This site on a bacterial BrnT family toxin poses a mixed chemical problem: nonpolar side chains lie among charged residues and exposed backbone, and a binder has to cover the greasy parts without stranding the polar ones. Every structure and outcome here is computed, and none has been checked by experiment.

Target sequence: MRWTYVVYQWDPRKAAPNLRKHGVSSQEAATVFHAPLALTYPDPDHSTLEQRFLTFGMSARGRVLAIAHADVRSEVRIISARRATKREAHGYTEGP

Starting design, a helical minibinder of 64 residues: SDAERFFRNIRKVALRRIKKKAKESSGEVRRRIEELMRMARKAKNAKEVNGIYMRYLDLLEAAQ

Structure prediction before any mutation:
Amino acid sequence: MRWTYVVYQWDPRKAAPNLRKHGVSSQEAATVFHAPLALTYPDPDHSTLEQRFLTFGMSARGRVLAIAHADVRSEVRIISARRATKREAHGYTEGP
Amino acid sequence: SDAERFFRNIRKVALRRIKKKAKESSGEVRRRIEELMRMARKAKNAKEVNGIYMRYLDLLEAAQ
Repeated sequence: MRWTYVVYQWDPRKAAPNLRKHGVSSQEAATVFHAPLALTYPDPDHSTLEQRFLTFGMSARGRVLAIAHADVRSEVRIISARRATKREAHGYTEGP
Repeated sequence: SDAERFFRNIRKVALRRIKKKAKESSGEVRRRIEELMRMARKAKNAKEVNGIYMRYLDLLEAAQ
């Protein structure tokens, strides 16, 4: 099986303000990374000294999230998680 | 419920993507993608959709 178990990390000091601001819990954000339907794009505007990505996916609550993260080895370091905009959700549905 | 909404939404997205790729494919690859699409239409829960989509991704990688 070529699927790997993804380990993610989200600093609680960052996750708590994110929940207050965006209404996305760590638990909900994690459901995006365990779903095979997620789409990940490079985020060049924020990839100066480390490679950053923006991942779109359907959470277990049935909403499309946009998750900013950096990937280090087999771990995902979450930077922020929010609901996708209407334009972004449309692009996610239509896919590549 | 949230679970039912989630299931319907991911099935819809999976079907749309699989169908789009089938139209872009031909021969045996297309036939196998169409089989997975039929299976996804019959899926009864999110676990089944995810499993079928994983098989679809495996098929795409093997066809590269």

## Candidate 1

What does D2→Y + E61→Y do at the binder's two ends? Predicted affinity falls steeply from the starting design's. D2 grazed target A60 and R61, and E61 formed a salt bridge with target R2. With two tyrosines, the binder cannot be reliably placed, perhaps because it loses negative charge near those arginines.

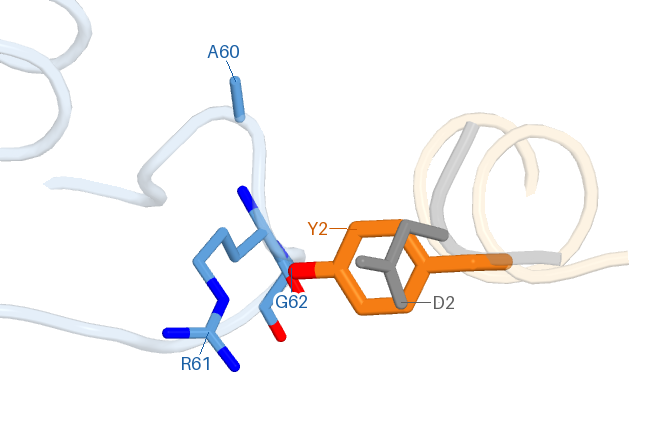
D2→Y is overlaid on the earlier pose near target A60, R61 and G62, with the old side chain gray, the new orange and target residues blue. The close-ups each come from a single predicted structure, whose polar contacts are dashed; some don't hold up in repeat predictions, and the text doesn't count them.

## Candidate 2

How does M54→Q + L57→T fare in helix 3? The modelled interface improves greatly, making this the current lead. Q54 only brushes target P36, where M54 packed, and T57 gives up a backbone hydrogen bond to target R2. Binder V13 gains contact with target L37, but these shifts hardly explain so large a benefit.

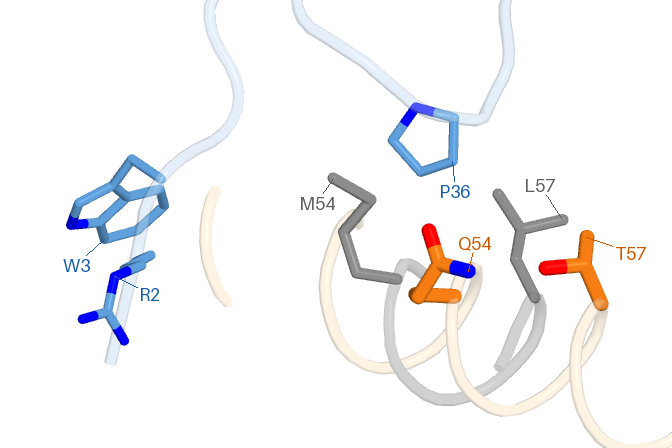
M54→Q + L57→T appears with target R2, W3 and P36.

## Candidate 3

What follows from R16→A + R17→N in helix 1? Predicted affinity falls sharply. R16 lay against target T93 and formed a salt bridge with E94, while R17 hydrogen-bonded to the backbone of target L37 and Y92. No dependable pose remains, plausibly because the replacements lack arginine's reach and charge.

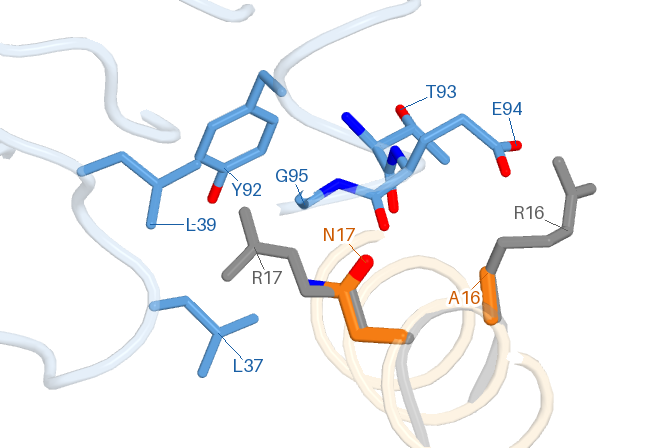
R16→A + R17→N is overlaid on the earlier pose near target L37, Y92, T93 and E94.

## Candidate 4

What about V13→M + A14→E, one turn earlier? The modelled interface deteriorates badly. V13 nestled against target L37, Y92 and T93, and A14 skimmed target L37. The binder's placement becomes uncertain; extra bulk or a charge beside leucine could be responsible.

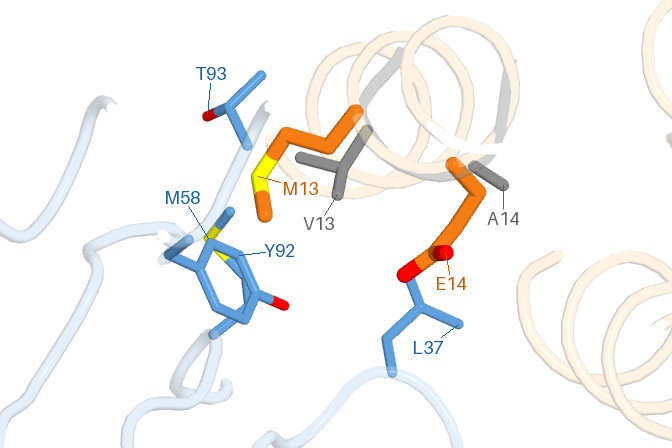
V13→M + A14→E is overlaid on the earlier pose near target L37, Y92 and T93.

## Candidate 5

How does helix 1 respond to I10→M? There is a large fall in predicted affinity. I10 rested on target M58, and the mutant has no trustworthy pose. Both side chains are nonpolar, so methionine's longer, unbranched shape is the likelier problem.

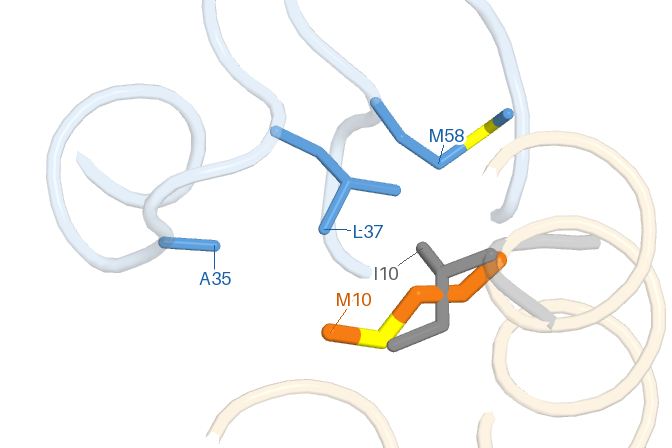
I10→M is overlaid on the earlier pose near target A35, L37 and M58.

## Candidate 6

What comes of R17→H + N50→L, spanning helices 1 and 3? The modelled interface deteriorates severely. H17 still hydrogen-bonds to the backbone of target Y92, but loses the bond to target L37 and the packing against L39 and Y92. L50 keeps target P36 and adds A35, which suggests that the damage lies with the shorter histidine.

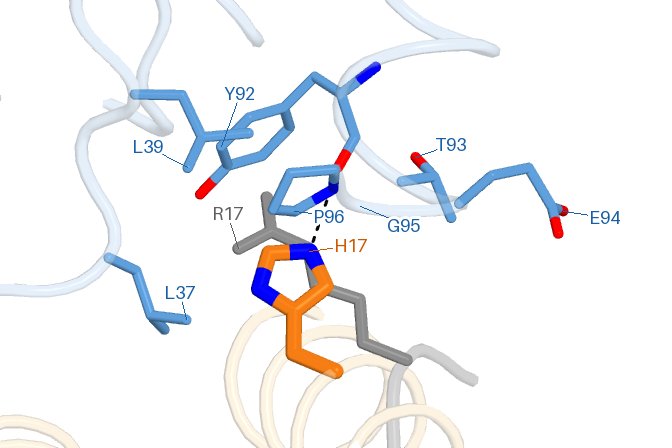
R17→H is shown among target L37, L39, Y92 and G95.

## Candidate 7

What happens when V13→Y + R16→W adds two aromatics to helix 1? Predicted affinity falls far below the lead's, and no clear pose emerges. Tryptophan cannot reproduce R16's salt bridge with target E94, and tyrosine may crowd valine's place beside target Y92.

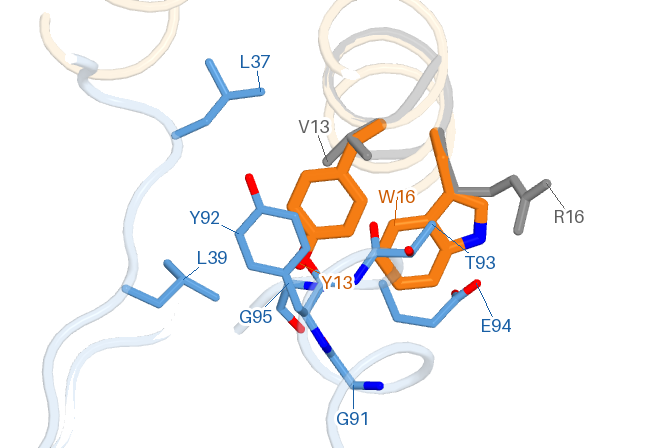
V13→Y + R16→W is overlaid on the earlier pose near target L37, Y92, T93 and E94.

## Candidate 8

And V13→N alone? The modelled interface deteriorates drastically, leaving the binder without a settled position. Asparagine is near valine in size but polar, so the patch formed by target L37, Y92 and T93 appears to prefer a nonpolar partner.

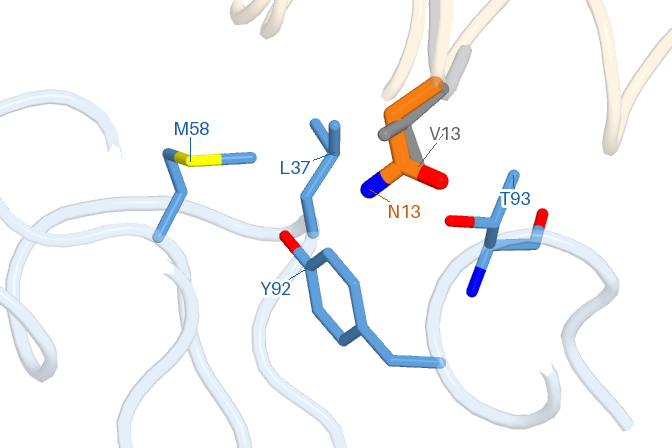
V13→N is overlaid on the earlier pose near target L37, Y92 and T93.

## Candidate 9

What is the effect of N50→Y in helix 3? Predicted affinity falls. Tyrosine sits against target P36 as asparagine did, and binder I10 now reaches that proline too. The contacts leave the loss unexplained.

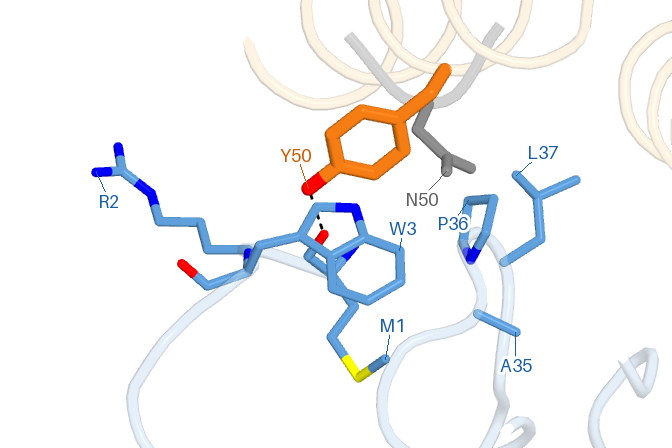
N50→Y appears beside target A35, P36 and L37.

## Candidate 10

How does F6→E, exchanging a ring for an acid in helix 1, turn out? Predicted affinity rises, and the mutation joins the current lead. F6 covered target M58, S59 and A60, whereas E6 keeps only A60. Binder D2 now leans on target R61 and binder K20 hydrogen-bonds to the backbone of target E94, though R16 loses its packing there. Glutamate may suit the neighborhood of the target's positive R61.

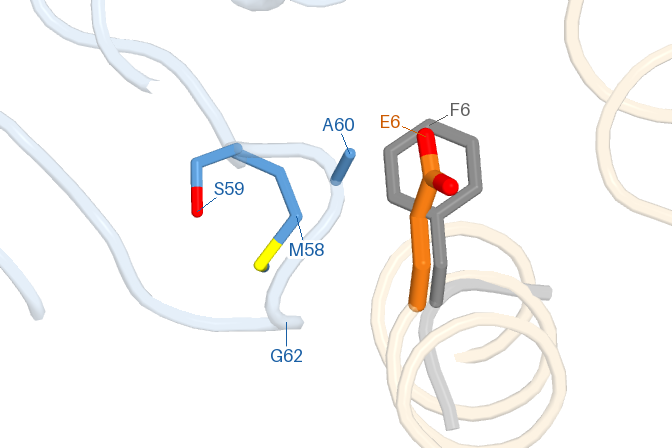
F6→E is shown with target M58, S59, A60 and G62.

## Candidate 11

Where does R5→G + A14→T take helix 1? The modelled interface deteriorates greatly. R5 hydrogen-bonded to the backbone of target R61 and touched G62; glycine does neither and may also loosen the helix. T14, like alanine, only grazes target L37. Despite some new contacts elsewhere, binder D2 loses target R61, N9 its hydrogen bond to target G62, and I10 its packing against target M58.

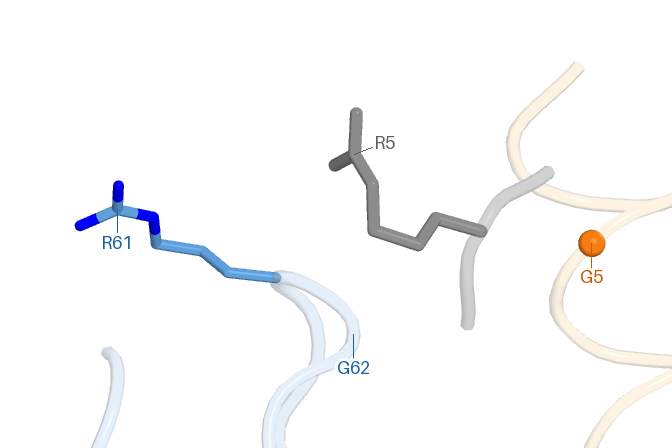
R5→G appears next to target R61 and G62.

## Candidate 12

What does R17→H + N50→L do now that the lead carries E6? Again predicted affinity falls steeply, this time with no credible pose. R17 linked the backbone of target L37 and Y92, and N50 met target P36. Loss of the arginine remains a plausible cause.

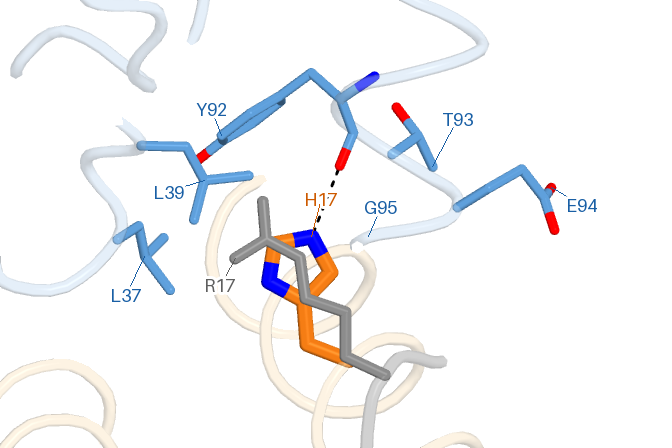
R17→H is drawn with target L37, L39, Y92 and G95.

## Candidate 13

How does E6→A + Y56→H, in helices 1 and 3, compare? The modelled interface deteriorates sharply. A6 merely skims target A60, where E6 packed, and binder position 56 makes no lasting contact either way. Binder I10 gains target L37, but binder R5, V13 and Y53 lose packing against target G62, L37 and P36, respectively. Neither mutation can be blamed alone.

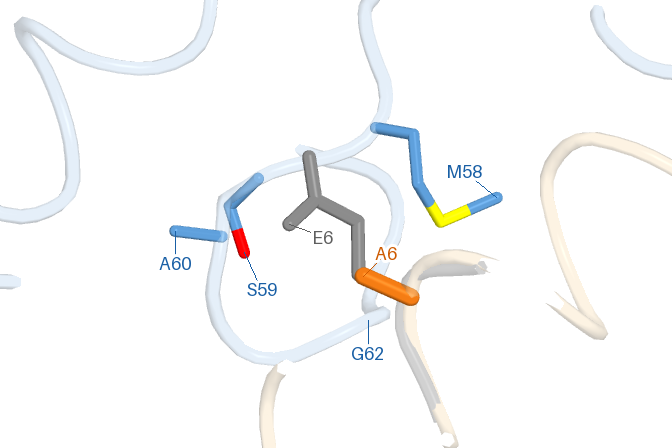
E6→A is shown near target S59, A60 and G62.

## Candidate 14

What results when Y53→F removes a hydroxyl from helix 3? Predicted affinity holds about level, and the lead keeps Y53. Either ring lies against target P36 and L37, suggesting that the hydroxyl adds little. Target L37 meanwhile trades binder V13 for I10, A14 and R17.

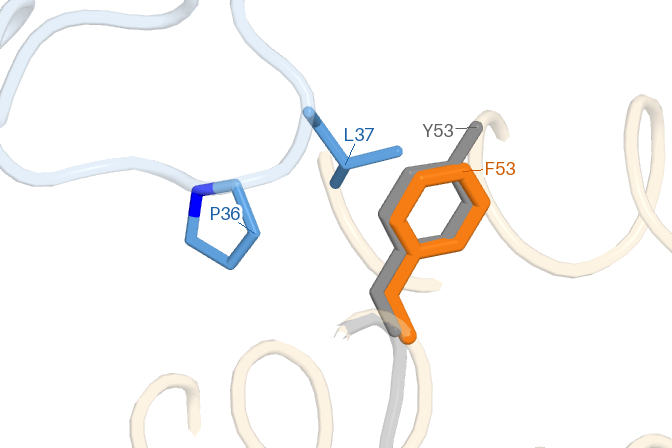
Y53→F appears with target P36 and L37.

## Candidate 15

What does R17→M do by itself? Predicted affinity falls heavily, and the binder's position is unresolved. Methionine resembles arginine's greasy stem but its side chain cannot donate hydrogen bonds to the backbone of target L37 and Y92, so the charged tip probably matters.

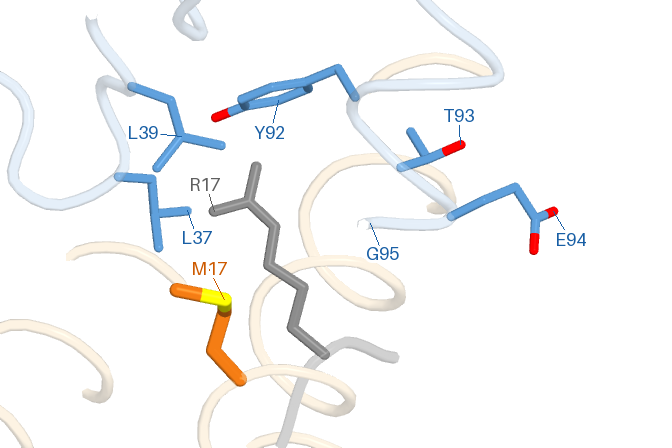
R17→M is drawn among target L37, L39, Y92 and G95.

## Candidate 16

How does I10→T + Y56→H fare? The modelled interface improves, and both mutations enter the current lead. The smaller, still branched T10 meets target L37, where I10 met target M58. Binder A14 and R17 also settle against that leucine as V13 leaves it, and D2 gains a salt bridge with target R61. H56 has no persistent target contact, which points toward T10 without isolating it.

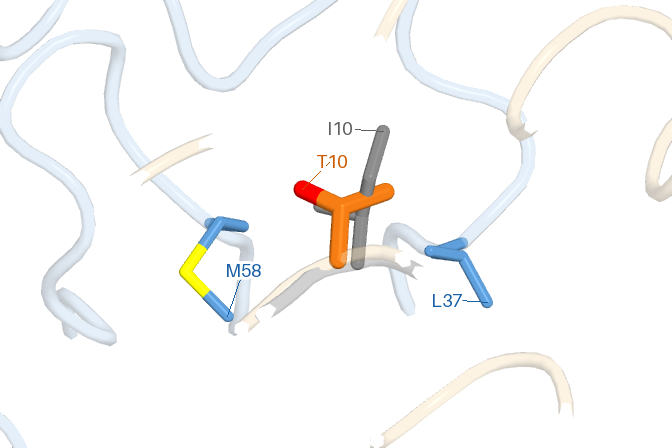
I10→T is shown with target L37 and M58.

## Candidate 17

What about E6→A + K42→R, in helices 1 and 2? Predicted affinity is essentially unchanged, and neither mutation is kept. A6 rests against target A60 as E6 did, and neither side chain at binder position 42 steadily engages the target. Set beside candidate 13, this suggests that alanine's effect depends on the surrounding sequence.

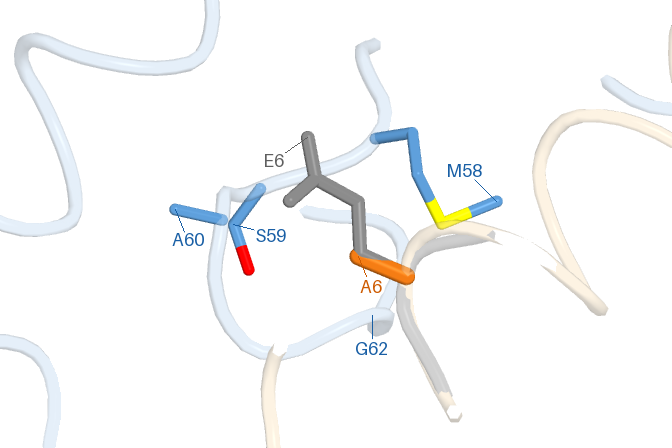
E6→A appears beside target M58, S59, A60 and G62.

## Candidate 18

What follows from E6→I + V13→W in helix 1? The modelled interface deteriorates severely, with no convincing placement. E6 contacted target A60, and V13 fitted against target Y92 and T93. Tryptophan is probably too large for valine's place, though isoleucine may contribute.

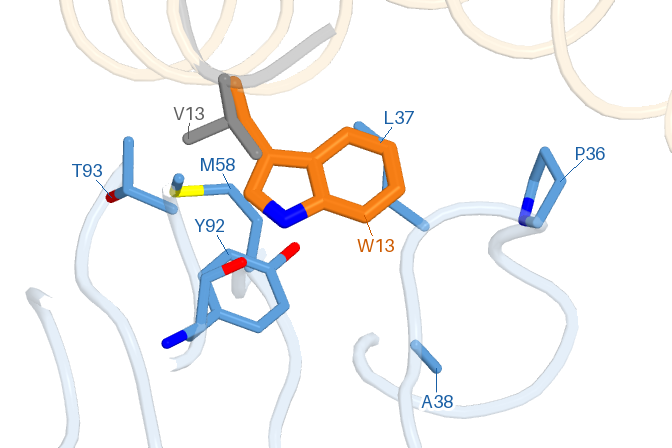
V13→W is overlaid on the earlier pose near target L37, Y92 and T93.

## What the predictions favor

The best design is candidate 16, which carries F6→E + I10→T + M54→Q + Y56→H + L57→T. Its interface is confidently modelled, and its predicted affinity is far above the starting design's.

Final sequence: SDAEREFRNTRKVALRRIKKKAKESSGEVRRRIEELMRMARKAKNAKEVNGIYQRHTDLLEAAQ

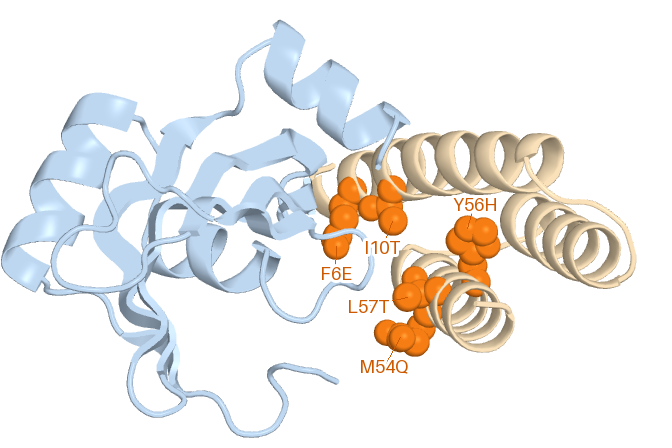
The whole final complex shows the target in pale blue, the binder in pale orange and side chains that differ from the start as orange spheres.

Helix 1 carries most of the interface. The predictions favor arginine at binder position 17, bridging the backbone of target L37 and Y92, and a compact, nonpolar valine at 13 against target Y92 and T93. Small residues at 10 and 14, threonine and alanine, lie against target L37, and glutamate is preferred to phenylalanine at 6. Binder D2 and R16 form salt bridges with target R61 and E94, and binder R5 bonds to target backbone. All three look worth keeping, although each is mutated only alongside another residue.

On helix 3, the predictions favor an aromatic ring at 53 over target P36 and L37, asparagine over tyrosine at 50, and the polar pair Q54 and T57. They argue against replacing R17, placing a bulky or polar residue at 13, or putting methionine at 10.